# Reading the interface of a minibinder against a DUF1259 protein

The target is a DUF1259 domain-containing protein from Bacillales, possibly just one domain of it: MPVDVLFESLDQSGHALCLAEIALLEEEIPRFMHSIIQQGMIVSALHNHWLYTRPTVMYIHIQSVEPPINFAKKIASSFSSLSSYPVA

The starting design is a 70-residue minibinder: SPTPKERAELLAKALALAAKLLERGPNLASDAEIEALRSLLEANGFKMEFTQVADEKDDRVRLIFEVPRN

Here is the predicted structure of the unmutated complex.
Amino acid sequence: MPVDVLFESLDQSGHALCLAEIALLEEEIPRFMHSIIQQGMIVSALHNHWLYTRPTVMYIHIQSVEPPINFAKKIASSFSSLSSYPVA
Amino acid sequence: SPTPKERAELLAKALALAAKLLERGPNLASDAEIEALRSLLEANGFKMEFTQVADEKDDRVRLIFEVPRN
């Protein structure tokens, strides 16, 4: 499962533009996206890259302006929210 | 293979390294630091690709993982 994270434009207060693109199974999206939004990050896109895949793979795009370490912890926490959810 | 909690912890460590590398600016993590993280991730079934985007005004750090499932 690809996880693609980009940090850039770190300022003097320790904030950066934090971007992520994460491949998830379709059934993982509701819980993962809820966790992202609850933690104050922004979902900028949600789409597939491929048609007719088994299983269906979705790509969620996430953005935030915050300390990179805080972003990292939030993303990891959102993956933890999937641990009690059935996956393939 | 790692449990979901172990996967989250490994992902957190990898993302924390990426954040730390951005904070260091143009003087990046040593080859030893990167290789130690790669070895840890590979031992747990992850594959890591670390890339810097060549923009001399911004130190951009990009990290791509293959996170194992189950």
């Amino acid at each position: 499962m690809p996880v693609d994270v980009l940090f850039e434009s770190l300022d003097q207060s320790g904030h950066a533009l934090c971007l992520a693109e994460i491949a998830l199974l379709e059934e993982e999206i509701p819980r993962f996206m809820h966790s992202i939004i609850q933690q104050g990050m922004i979902v900028s896109a949600l789409h597939n890259h491929w048609l007719y895949t088994r299983p269906t793979v979705m790509y969620i795009h996430i953005q935030s302006v915050e300390p990179p370490i805080n972003f990292a912890k939030k993303i990891a926490s959102s993956f933890s929210s999937l641990s009690s959810y059935p996956v393939a | 293979s790692p449990t979901p909690k172990e996967r989250a912890e490994l992902l957190a460590k990898a993302l924390a390294l990426a954040a730390k590398l951005l904070e260091r600016g143009p003087n990046l993590a040593s080859d030893a630091e990167i290789e130690a993280l790669r070895s840890l991730l590979e031992a747990n079934g992850f594959k890591m690709e670390f890339t810097q985007v060549a923009d001399e005004k911004d130190d951009r750090v990009r990290l791509i993982f293959e996170v194992p499932r189950n």

The binder's second strand pairs with a target strand, making backbone hydrogen bonds to the target's Met1, Val3, Val5 and Phe7. Its first helix lies over a largely hydrophobic surface that includes the target's Phe7, Pro68, Ile69 and Phe79.

All structures and effects described here are unverified computational predictions, not measurements. Each variant is built on and compared with the baseline, the best design so far. Residues belong to the binder unless marked as the target's.

## The paired strand and the helix beside it

When F65L is applied, binding should strengthen greatly. Leu65 keeps the strand's backbone bond to target Val3 but gives up the ring's packing there, while Asp58 and Glu66 gain target contacts. The smaller hydrophobic side chain may let the strands settle together more comfortably. This becomes the baseline.

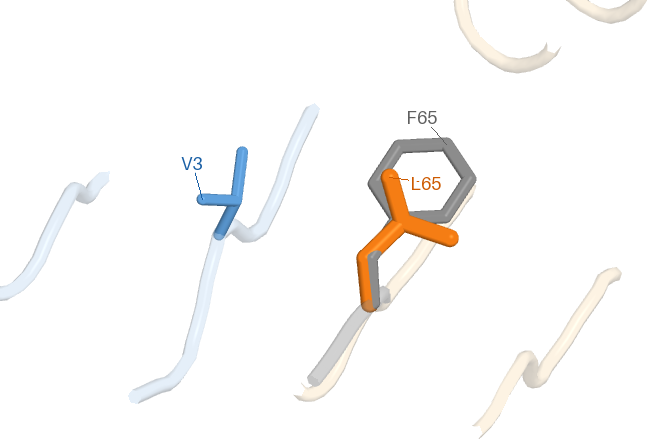
F65L beside target Val3, with the old side chain gray, the new one orange and the target's residues blue. The close-ups each come from a single predicted structure, whose polar contacts are dashed; the description keeps to bonds found in a majority of the models.

In the variant with A8V, D58G and D59P, the predicted interaction is stronger. Helix position 8 shifts its packing from target Ser80 to target Phe79, a natural partner for valine. Gly58, in a loop, loses a hydrogen bond but removes a negative charge near target Glu8; position 59 still only grazes the target. Their separate contributions are unknown, and all three carry forward.

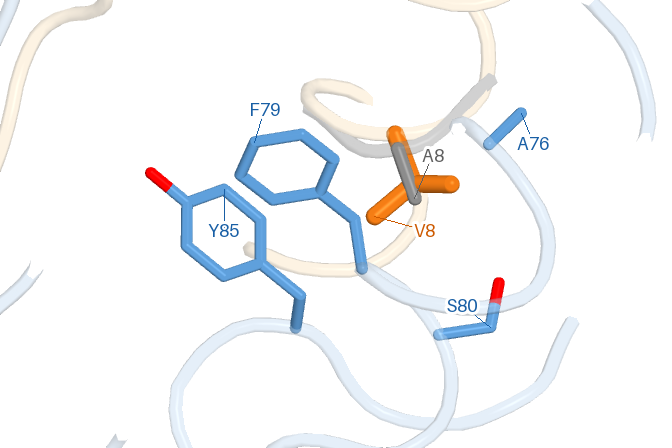
A8V with target Ala76, Phe79, Ser80 and Tyr85.

Owing to V8L, L11E and A18K, the complex is expected to weaken greatly. The binder cannot be placed reliably, so its new contacts are unknown. Leu11 and Ala18 ordinarily rest on the target's Phe79 and Phe7, and charges plausibly suit those hydrophobic spots poorly.

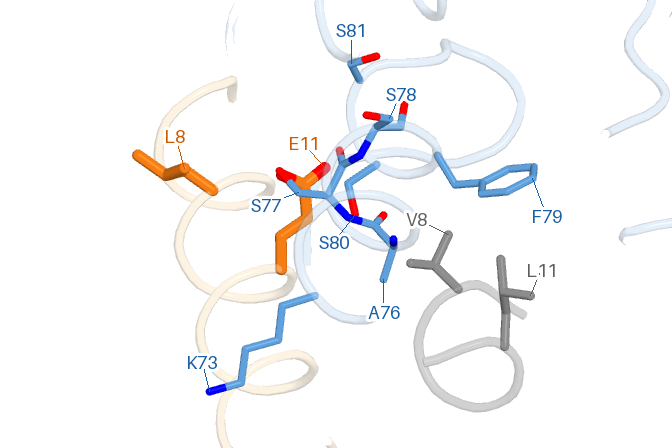
V8L and L11E overlaid on the baseline pose, near target Ala76, Phe79 and Ser80.

The interface with V8L, P59M and L63F is likely far worse than the baseline's. Leu8 reaches target Ser83 as well as Phe79, Met59 remains peripheral, and Phe63 keeps the backbone bond to target Val5. These contacts do not explain the loss, though crowding by larger side chains is possible.

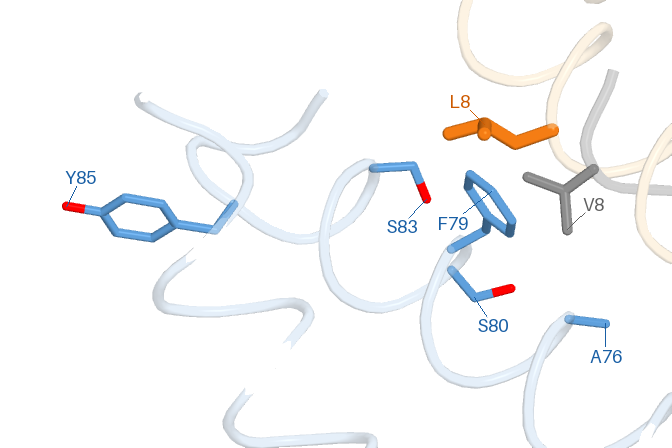
V8L beside target Phe79, Ser80 and Ser83.

## The middle of the helix

Consider A16I, which leaves predicted binding about the same. Alanine only brushes the target's Ile69 and Ala72, whereas isoleucine rests against target Ile69. An added hydrophobic contact need not bring a gain, and the baseline stays.

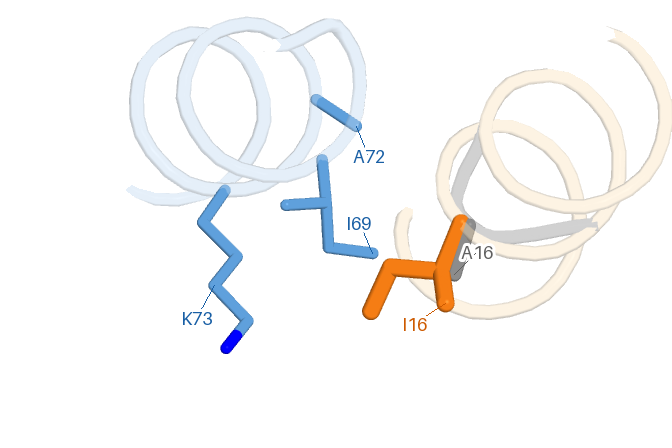
A16I with target Ile69, Ala72 and Lys73.

In modelled binding, the A12E variant is essentially unchanged. The longer glutamate packs against target Ala76, which alanine hardly reaches, but forms no salt bridge. This variant is also set aside.

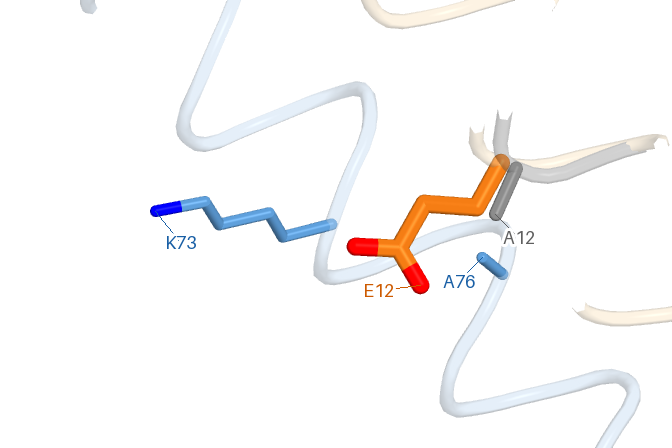
A12E near target Lys73 and Ala76.

## Where helix and strand share the surface

When V8A, L22M and V67F are applied, binding should weaken. Ala8 loses target Phe79, although Phe67 now reaches that ring from the strand. Met22 adds target Glu8 to leucine's contacts, while Ala18 leaves target Phe7. The new packing apparently fails to compensate, but no single mutation can be blamed.

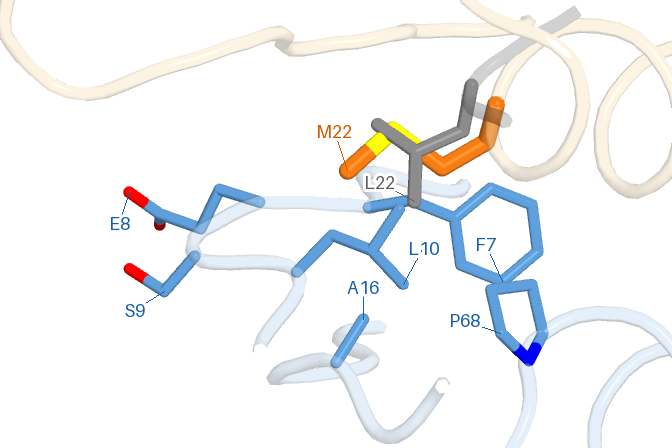
L22M among target Phe7, Glu8, Leu10 and Pro68.

In the variant with A18Q, L22E and L63S, the computed interaction is much weaker. Gln18 gains a hydrogen bond to the backbone of target Val5, and Ser63 keeps its own. However, Glu22 loses the target's Leu10 and Pro68, and Val61 loses its backbone bond to target Phe7. Polar groups in this hydrophobic region may loosen both helix and strand.

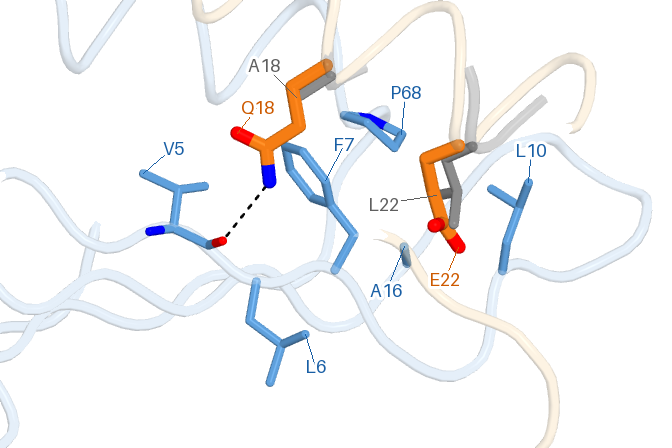
L22E and A18Q with target Val5, Phe7, Leu10 and Pro68.

With V8A, L11S and L65V, the modelled complex weakens sharply. Ala8 and Ser11 still touch target Phe79, and Val65 stays paired with target Val3, but Ala18, Leu22 and Glu66 each lose a contact. Shrinking three side chains at once may leave the interface underfilled.

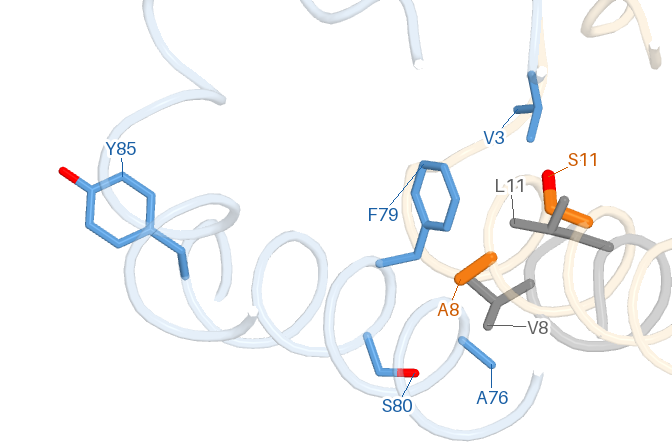
V8A and L11S near target Val3, Ala76 and Phe79.

## Along the strand and into the tail

The interface with R60L, L65Q and R69Q is likely far poorer than the baseline's, and no dependable arrangement emerges. In the baseline, Arg60 lies against target Glu8 and Arg69 forms a salt bridge with target Glu28. Removing those positive charges could be costly, as could making position 65 polar.

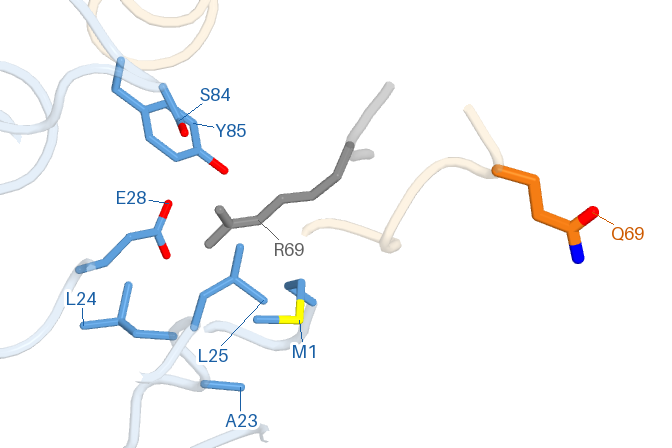
R69Q overlaid on the baseline pose, near target Met1, Leu25 and Glu28.

Now take R7Y, V61M and E66V, which are predicted to hurt binding badly. Helix position 7 makes no lasting target contact either way, and Met61 keeps its backbone bond to target Phe7. Val66 loses glutamate's hydrogen bond and packing with target Met1. That loss may matter, though added bulk at 61 could too.

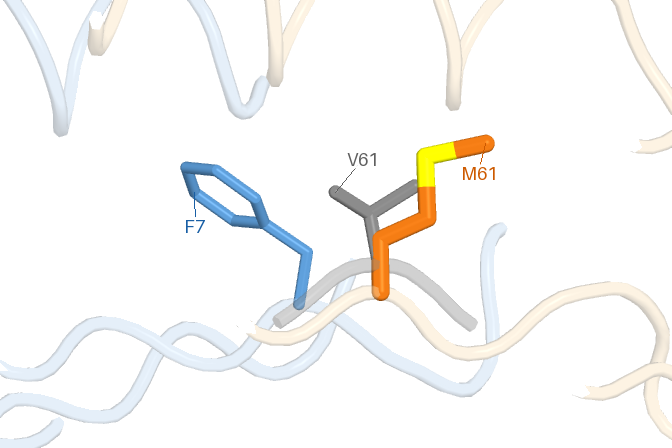
V61M beside target Phe7.

For predicted binding, the variant with V8I, I64E and E66D is about level. Ile8 still meets target Phe79, and Asp66 retains the hydrogen bond to target Met1 without the packing. Glu64 brings a like charge near target Asp4, which is apparently tolerated or offset. The baseline stays.

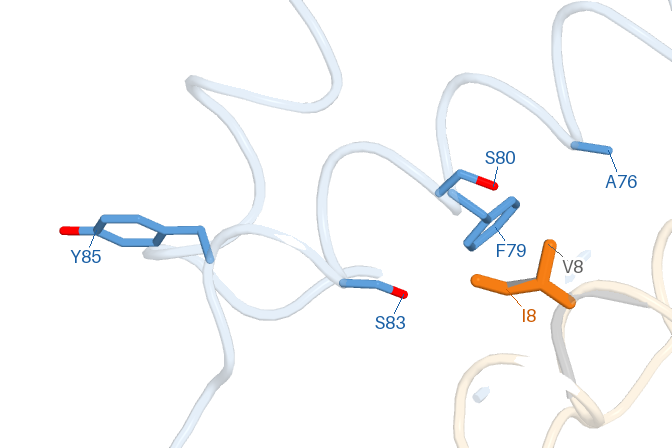
V8I with target Ala76, Phe79 and Ser83.

## The length of the helix face

When L15Y is applied, binding should remain much as it is. Tyrosine keeps the target's Val5 and Ala72, loses its Ile75, and gains packing and a hydrogen bond at its Val3. The trade seems even and is not carried forward.

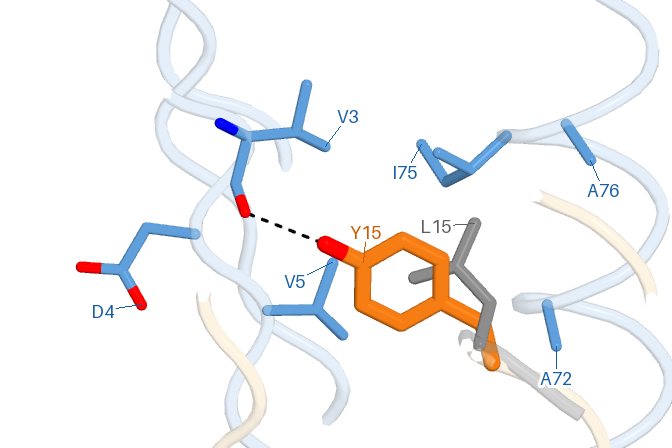
L15Y among target Val3, Val5, Ala72 and Ile75.

In the variant with P4L, A19M and V67M, the predicted interaction is greatly weakened. Position 4 moves from target Pro86 to target Leu82 and Ser83, and Met67 adds packing against target Val3 and Phe79. Met19 loses alanine's contact with target Phe7, suggesting that a long side chain fits poorly there, although its effect is not isolated.

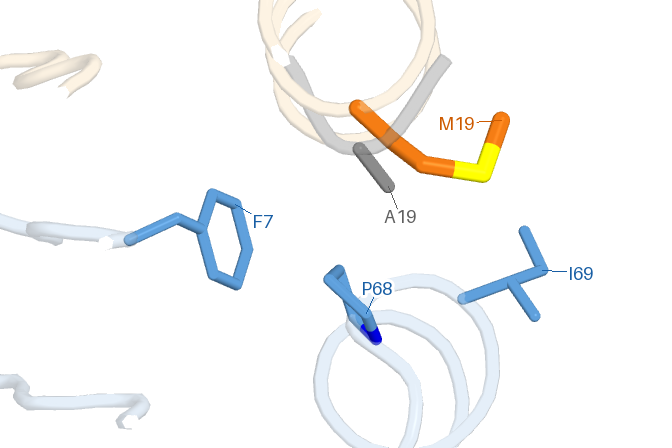
A19M with target Phe7, Pro68 and Ile69.

With V8E, L15Y and L22F, the complex is expected to hold about as before. Glu8 trades target Phe79 for target Ser77 and Ser80, Tyr15 repeats its earlier contacts, and Phe22 extends to target Glu8 and Ala16. Gains and losses may cancel, and the baseline stands.

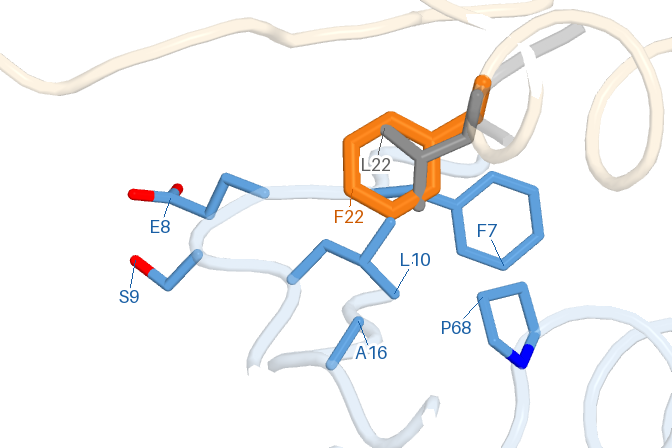
L22F among target Phe7, Glu8, Leu10, Ala16 and Pro68.

The interface with A12E, A16I and L21A is likely better than the baseline's. Glu12 and Ile16 again turn glancing contacts into packing against the target's Ala76 and Ile69, and Leu11 also reaches target Ala76. Position 21 has no stable target contact before or after. Since neither A12E nor A16I helps alone, the gain may reflect their combination or an indirect effect of L21A. All three enter the baseline.

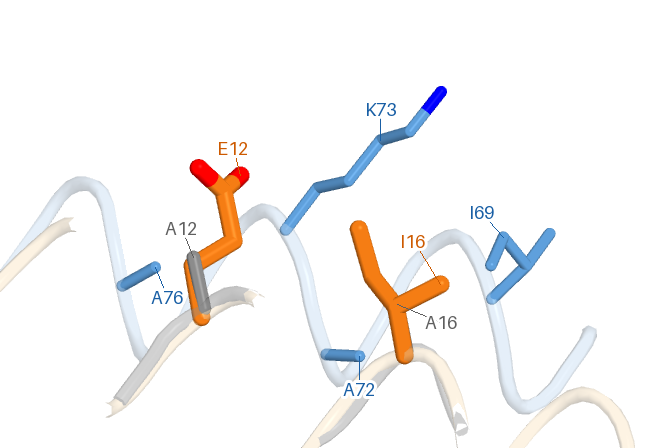
A16I and A12E with target Ile69, Ala72, Lys73 and Ala76.

## Around the target's Phe7

Turn to A19V, V61I and R62W, which scarcely change predicted binding. Val19 keeps alanine's partners, and Ile61 stays paired with target Phe7. Trp62 replaces the salt bridge to target Asp4 with a hydrogen bond and packing. Elsewhere, gains at Leu15 and Val67 may balance losses at Glu23 and Pro59. The variant is not kept.

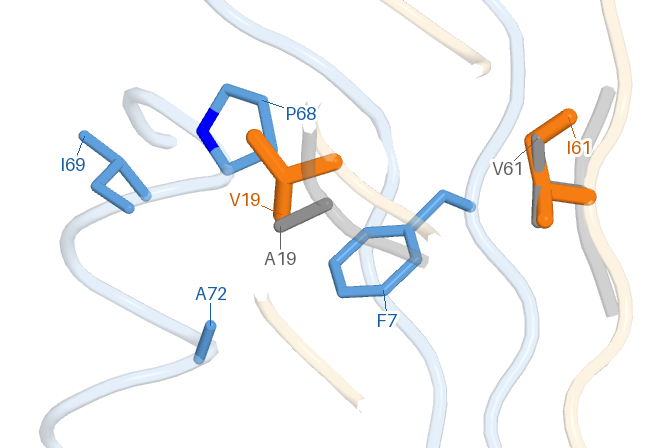
A19V and V61I near target Phe7, Pro68, Ile69 and Ala72.

In computed binding, the L22V variant is about unchanged. Valine loses target Leu10 but retains target Phe7 and Pro68, which may be the more important partners. Leu22 stays.

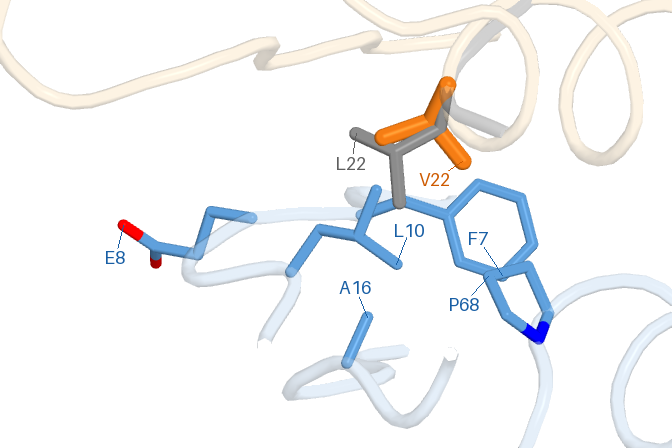
L22V with target Phe7, Leu10 and Pro68.

## The whole interface

The best design carries A8V, A12E, A16I, L21A, D58G, D59P and F65L. It is predicted to bind far better than the start, with a confidently modelled interface.

Its sequence is: SPTPKERVELLEKALILAAKALERGPNLASDAEIEALRSLLEANGFKMEFTQVADEKGPRVRLILEVPRN

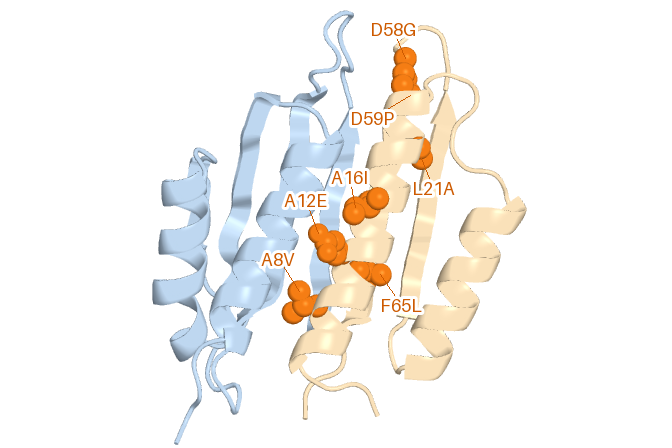
The final complex, with the target pale blue, the binder pale orange and side chains that differ from the start as orange spheres.

The predictions favor a strand whose positions 61, 63, 65 and 67 pair with the target's backbone. The clearest preference is leucine over phenylalanine at 65, accompanied by moderate aliphatic residues at the other three. Arg62 and Arg69 meet the target's Asp4 and Glu28, though the first salt bridge appears replaceable, and an acidic residue at 66 bonds to target Met1.

On the helix, they favor hydrophobic cover: Val8 and Leu11 over target Phe79, leucine or tyrosine at 15, and small residues at 18 and 19 with a hydrophobic one at 22 around target Phe7. Glu12, Ile16 and Ala21 are favored as a set.

The cautions come mostly from combined mutations and are less certain. The predictions argue against polar or charged residues at 11, 18, 22, 63 and 65, bulky ones at 19 and the paired strand positions, and shrinking several interface side chains together.